# A nanobody interface with an HNH nuclease domain-containing protein

The target, an HNH nuclease domain-containing protein: MSNDLRSVSIEWKEHPVFTNYLIQNGGLVKNKKTGKILKTRYDKGGRERVNLSQNGLYKTVYVYRLVAETYIPNPNNYNTVHHLDHDKTNNAWYNLEWCDFSTNLLYEKKGLS

The starting nanobody: QVQLQESGGGLVQAGGSLKLSCTASGLLSSLVSMGWFRQIARKKREFVASIFLPNGRINYLDSVKGRFIISRDDAKNTLYLQMNSLKPEDTAVYYCAARGVRRVGGLYYYIDYWGQGTQVTVSS

Here is the predicted structure of the unmutated complex.
Amino acid sequence: MSNDLRSVSIEWKEHPVFTNYLIQNGGLVKNKKTGKILKTRYDKGGRERVNLSQNGLYKTVYVYRLVAETYIPNPNNYNTVHHLDHDKTNNAWYNLEWCDFSTNLLYEKKGLS
Amino acid sequence: QVQLQESGGGLVQAGGSLKLSCTASGLLSSLVSMGWFRQIARKKREFVASIFLPNGRINYLDSVKGRFIISRDDAKNTLYLQMNSLKPEDTAVYYCAARGVRRVGGLYYYIDYWGQGTQVTVSS
Repeated sequence: MSNDLRSVSIEWKEHPVFTNYLIQNGGLVKNKKTGKILKTRYDKGGRERVNLSQNGLYKTVYVYRLVAETYIPNPNNYNTVHHLDHDKTNNAWYNLEWCDFSTNLLYEKKGLS
Repeated sequence: QVQLQESGGGLVQAGGSLKLSCTASGLLSSLVSMGWFRQIARKKREFVASIFLPNGRINYLDSVKGRFIISRDDAKNTLYLQMNSLKPEDTAVYYCAARGVRRVGGLYYYIDYWGQGTQVTVSS
């Protein structure tokens, strides 16, 4: 068995709320107008954060949440995003799932993200 | 579609070993992970081990770590679970599981697949 998803083409898509930004399916964030890739910082837990602006207001947001909000359906309106490989630095779409802690049996032992 | 077929279950004495196999067929290029779950009688199905296919990262249930080894043979599309130092509390129906993905409307949807299960019984 093999997984061709590791060779998935790079894709950019406008964030549904921060519409001045394009989100790469692998975790880069770009200012739509200038084309500049935004710098990020890691928190103490290893999660990558970025500062975005919307209507003149600045907000620090997690990159993995931007990717999930852009690419992963959330029909049940879950508030938590789980890293499937348990590497909190891996923001790629294939590594992210909306969940609550009680419902993800495939990741139950490691689903504390 | 993906189909999963387990084999290799059976009766074994405590301290013994058993190797489970899971052969996968169908749209395998869509899979992001594979793993093993088990259902002990009158309990909820519990996670045992997994491989995350894009980077090969492996995770184990703490109570089996060091005793069970998950592995794969990509040429045969087969996932394995080598179970060593088996204990009576390892008695369960073992299920192969896989997570696939579909792209619809610019979004990535997950689909979970399950095998039919194979019985493992560990006698004292």

The site combines the target's N-terminus, a nonpolar surface around Y71, P73, L84, W93 and Y94, and the acidic residues E11, D85 and E97. Numbering runs sequentially along each chain and follows no antibody scheme. All structures and outcomes are computed, and none has been confirmed by experiment. Each step swaps binder residues in the running best, initially the starting nanobody.

## The three binding loops

Following F52M, Y108R and Y109F, the binder is predicted to hold the target far less tightly. No reliable pose emerges. Originally, binder F52 rests against target L84, D85, Y94 and N95, binder Y108 against target Y71, I72 and W93, and binder Y109 against target P73. Losing two rings may be costly, but the swaps cannot be judged separately.

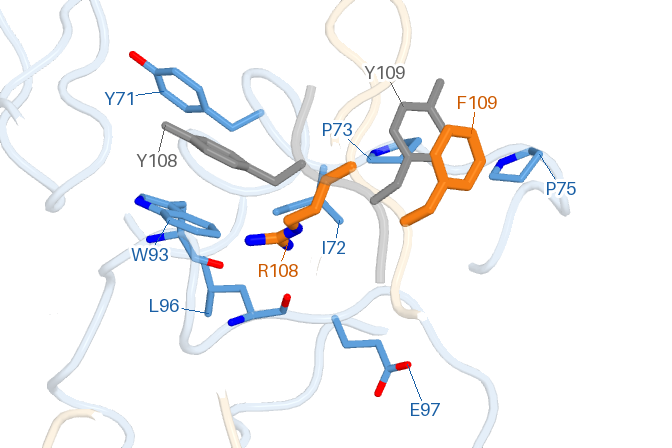
Y108R and Y109F overlaid on the earlier pose near target Y71, P73 and W93, with old side chains gray, new ones orange and target residues blue. Dashes in these pictures mark polar contacts in a single prediction; the discussion ignores those that don't recur across predictions.

L28V, S33R and R99H together give a much worse predicted binder, again without a dependable pose. Of the replaced residues, only R99 has a steady contact, a salt bridge with target E97. Histidine, shorter and mostly neutral, would replace it poorly, although the bulky arginine at 33 could also be responsible.

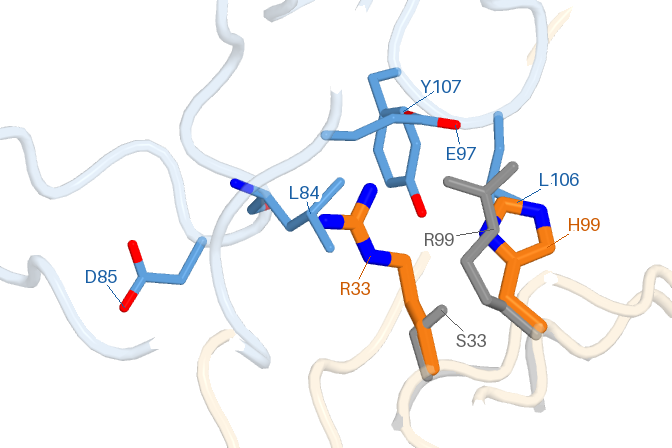
R99H and S33R overlaid on the earlier pose near target L84, D85 and E97.

With S30I, the complex is expected to be about as stable as before. Neither serine nor isoleucine makes lasting contact from this CDR1 position, so the added nonpolar surface apparently goes unused. The starting design stays.

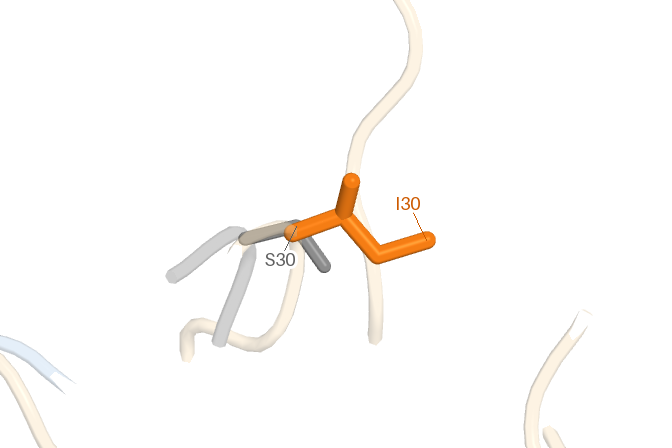
S30I, with no target residue close enough to be drawn.

If R103K and G106S are introduced into CDR3, the target should find an essentially unchanged partner, by prediction. Lysine preserves the salt bridge with target E11, suggesting that either positive side chain can serve. Serine hydrogen-bonds to and leans on target K13, which glycine bonds through its backbone. Neither swap is kept.

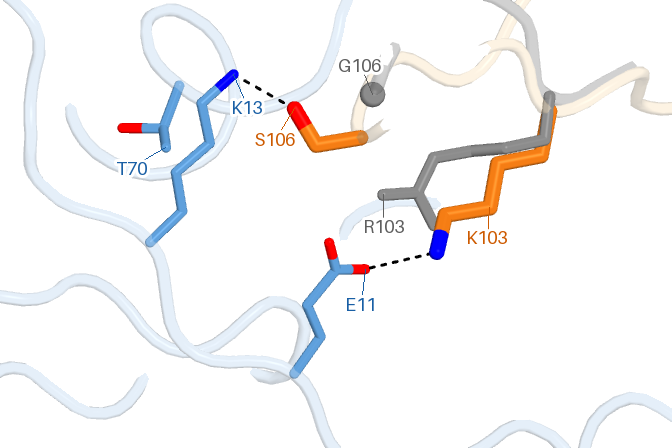
R103K and G106S beside target E11, K13 and T70.

## CDR3 and the acidic patches

Following Y108K alone, predicted binding is far weaker and no pose is trustworthy. The tyrosine hydrogen-bonds to target E11, pairs backbone to backbone with target Y71, and lies against target Y71, I72 and W93. Lysine could complement the glutamate, but presumably cannot replace the ring's broad face.

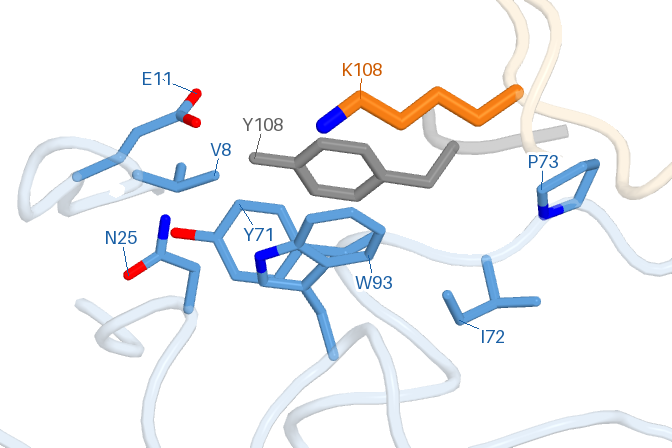
Y108K overlaid on the earlier pose near target E11, Y71 and W93.

N55R in CDR2 brings no appreciable change in predicted binding and is not retained. The asparagine's hydrogen bond to target D85 gives way to arginine resting on target N90. Binder N59 also takes over from binder R57 in bonding to that aspartate's backbone, so this edge seems able to rearrange.

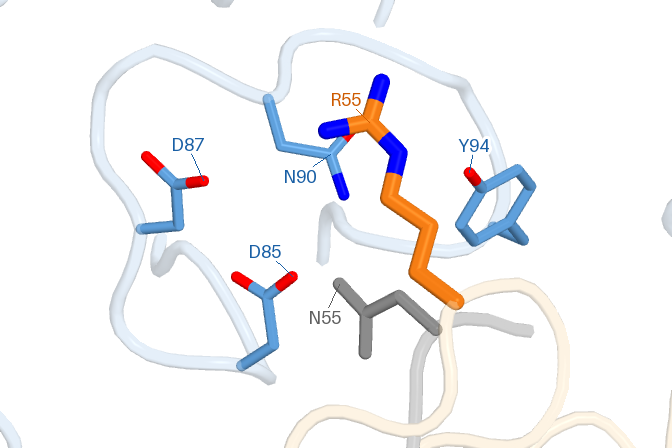
N55R near target D85, D87 and N90.

Assuming the binder acquires R103E, the modelled complex is far less stable. Its pose becomes uncertain. The swap removes the salt bridge with target E11 and would bring two negative groups together, a likely source of repulsion.

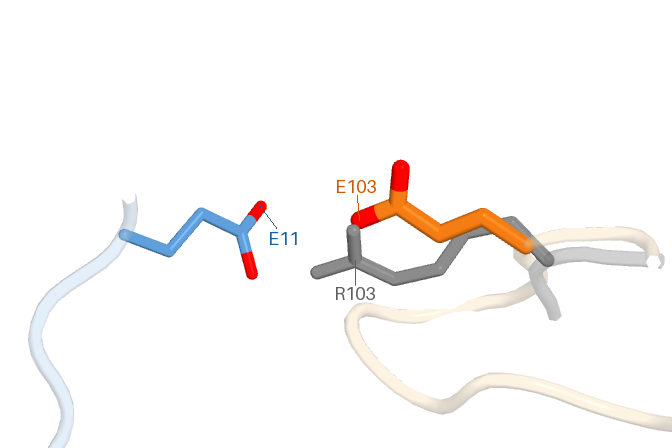
R103E with target E11.

With Y108L, the target is predicted to find a much looser partner. No convincing arrangement is found. Leucine is nonpolar but lacks both the flat ring and the hydroxyl, so hydrophobicity alone seems insufficient beside target Y71, W93 and E11.

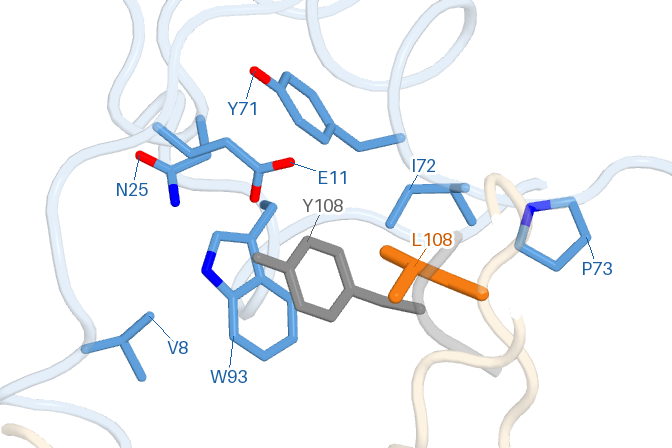
Y108L overlaid on the earlier pose near target E11, Y71 and W93.

## The N-terminal patch and the central surface

Following S29T, S30I and L53Y, the binder is predicted to grip more tightly, and all three swaps enter the running best. Binder I30 now packs against target L5, a natural pairing of aliphatic side chains. Binder T29 and Y53 only graze target N3, against which the old leucine packed, and binder M34 and D74 release target M1. Since S30I alone changed little, its companions may help position it, but no single swap can take the credit.

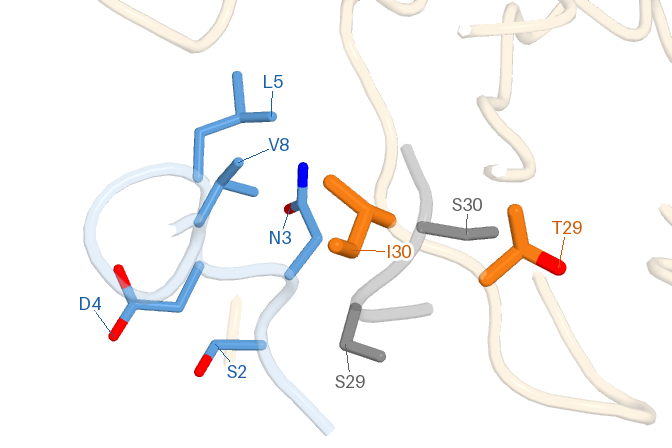
S29T and S30I beside target N3, D4, L5 and V8.

Y108N yields a far worse predicted binder, with no settled pose. In the running best, the tyrosine covers target V8, Y71 and W93 and hydrogen-bonds to target E11 and N25. Asparagine can form hydrogen bonds but probably lacks the necessary reach and surface.

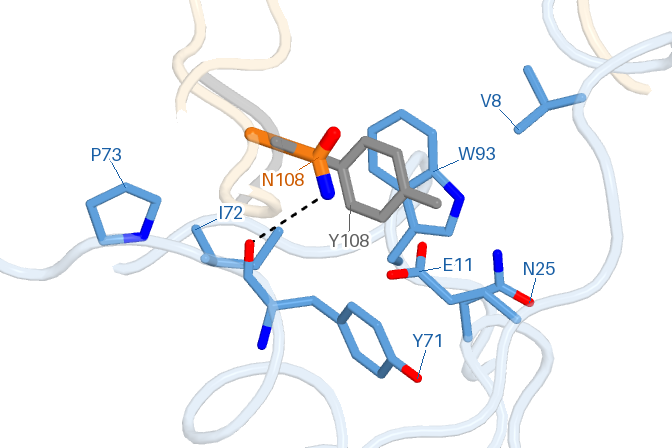
Y108N among target V8, E11, N25, Y71 and W93.

With L28F, N59L and R99Y, the complex is expected to be much less stable. It cannot be placed with confidence. Beforehand, binder L28 rests on target M1, binder N59 brushes target H86, and binder R99 pairs with target E97. Removing that positive charge is a plausible cause, though again R99 does not change alone.

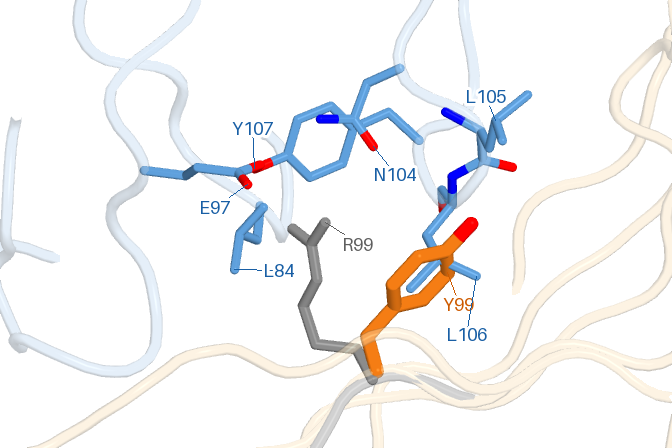
R99Y overlaid on the earlier pose near target L84 and E97.

If I30L, R57K and A98T are introduced, the target meets a partner of much the same predicted affinity. Leucine still covers target L5 and adds target N3. Lysine keeps the hydrogen bond to the backbone of target D85 but loses the packing there, while position 98 remains marginal. These swaps appear tolerated as a set and are not carried forward.

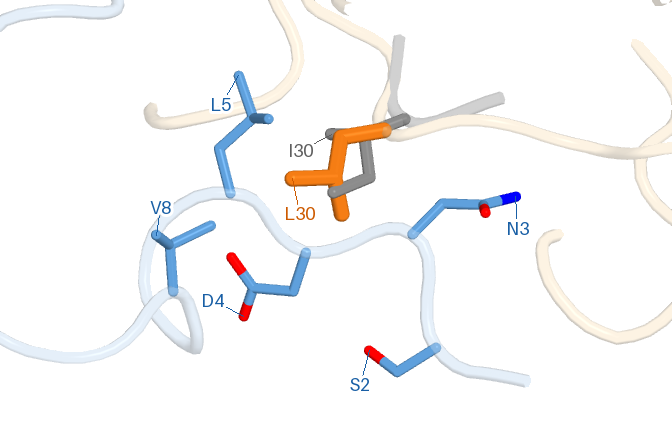
I30L beside target N3, L5 and V8.

## CDR3 and its surroundings

Following R103D, the binder is predicted to bind less tightly. Aspartate sits near the like charge of target E11, replacing the salt bridge with probable repulsion. The penalty is smaller than for glutamate, perhaps because aspartate is shorter, although the running best also differs between the two steps.

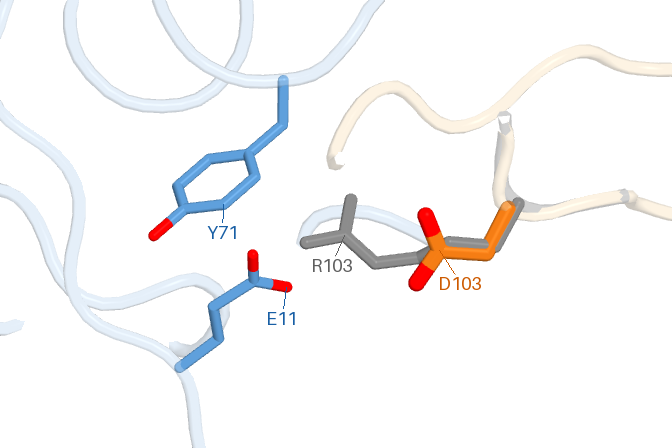
R103D near target E11 and Y71.

D112I gives a better predicted binder and joins the running best. The aspartate only brushes target L106, the isoleucine only brushes target L112, and binder R99 gains packing on target L84. Such light contacts explain little, but removing a charge from among leucines may help.

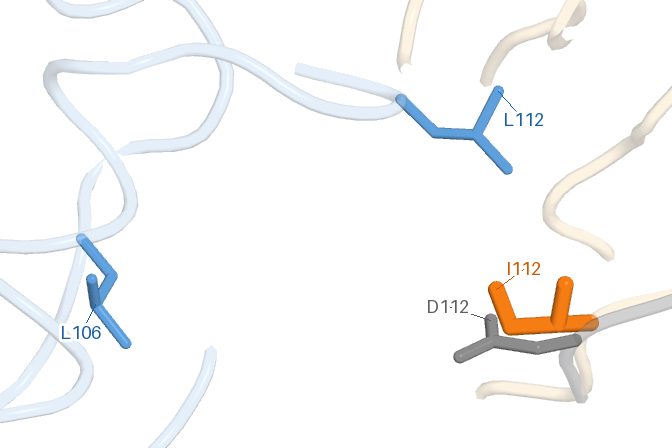
Binder D112I beside target L106 and L112.

Assuming the binder acquires I58T and Y110H, the modelled complex is more stable, and both swaps are kept. Position 58 has no steady contact either way. Histidine retains the tyrosine's hydrogen bonds to the backbone of target W93 and L96, loses the one to target Y94, and packs on that residue instead of target L84, L96 and E97. Elsewhere, binder G26 bonds to target N3 and binder I30 reaches target W93, while some other packing disappears. The smaller ring may let the loops settle differently, but its contribution is not isolated.

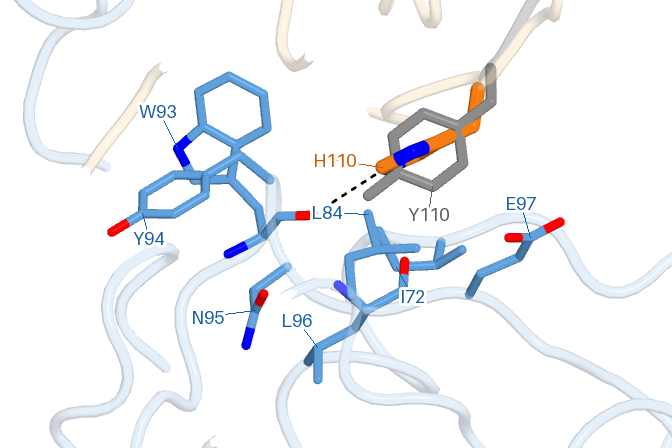
Y110H among target L84, W93, Y94, L96 and E97.

With L28Y, G35D and P54Y, the target is predicted to find a looser partner. Binder Y54 keeps the proline's packing on target L5 and Y94 and adds hydrogen bonds to target D85 and N90, while position 28 still only skims target N3. However, the pose shifts: binder G26 loses target N3, and binder S33 and F37 lose target L112. Either the bulkier ring at 54 or the new charge at 35, where glycine lay near that leucine, could cause the displacement.

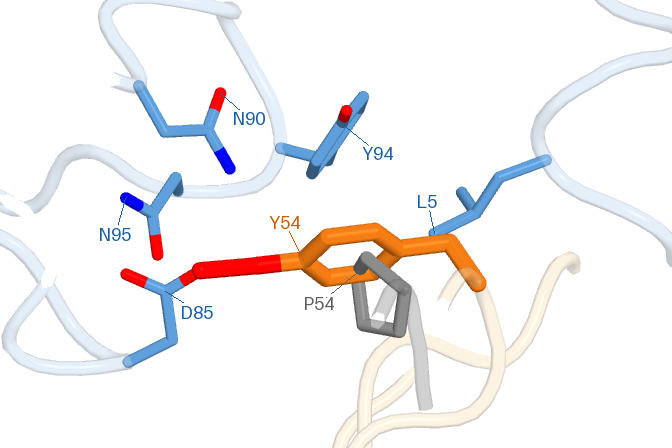
P54Y near target L5, D85, N90 and Y94.

Following F52I, A98P and Y108D, predicted binding is far weaker. No credible pose remains. The swaps remove the ring lying on target L84 and Y94, constrain the base of CDR3 with proline, and put an acid where tyrosine bonded to target E11. The single swaps at 108 suggest that losing the tyrosine could suffice.

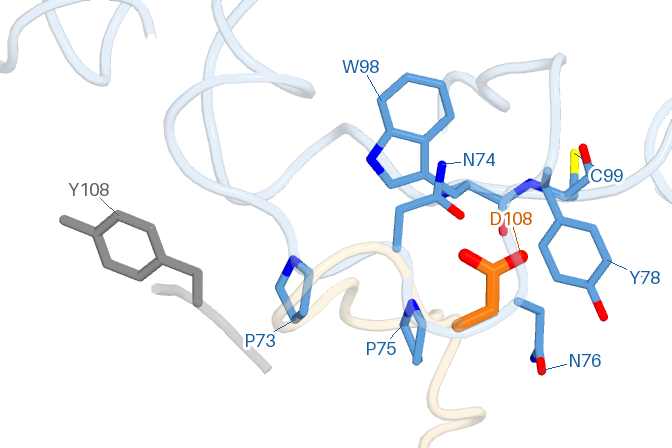
Y108D overlaid on the earlier pose near target P73, N74 and P75.

## What the target asks of a binder

The best design carries S29T, S30I, L53Y, I58T, Y110H and D112I. It is predicted to bind far better than the start, with moderate confidence in the modelled interface.

Its sequence: QVQLQESGGGLVQAGGSLKLSCTASGLLTILVSMGWFRQIARKKREFVASIFYPNGRTNYLDSVKGRFIISRDDAKNTLYLQMNSLKPEDTAVYYCAARGVRRVGGLYYHIIYWGQGTQVTVSS

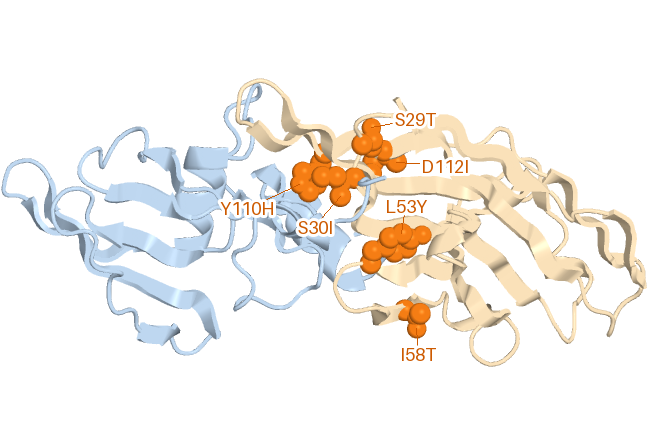
The final complex, with the target pale blue, the binder pale orange and side chains that differ from the start as orange spheres.

The predictions most clearly favor two CDR3 features: tyrosine at 108, spanning target V8, Y71 and W93 while bonding to target E11 and N25, and a positive side chain at 103 facing target E11. With less direct evidence, they favor keeping binder R99 against target E97 and binder F52 against target L84 and Y94.

Around this core, they favor an aliphatic residue at binder position 30 for target L5, and isoleucine over aspartate at binder position 112, which packs on target L112 in the final model. Histidine at binder position 110, tested only alongside I58T, suits the exposed backbone of target W93 and L96. The predictions argue against acids at 103, nonaromatic replacements at 108, and combinations that add local contacts while displacing the binder from its others.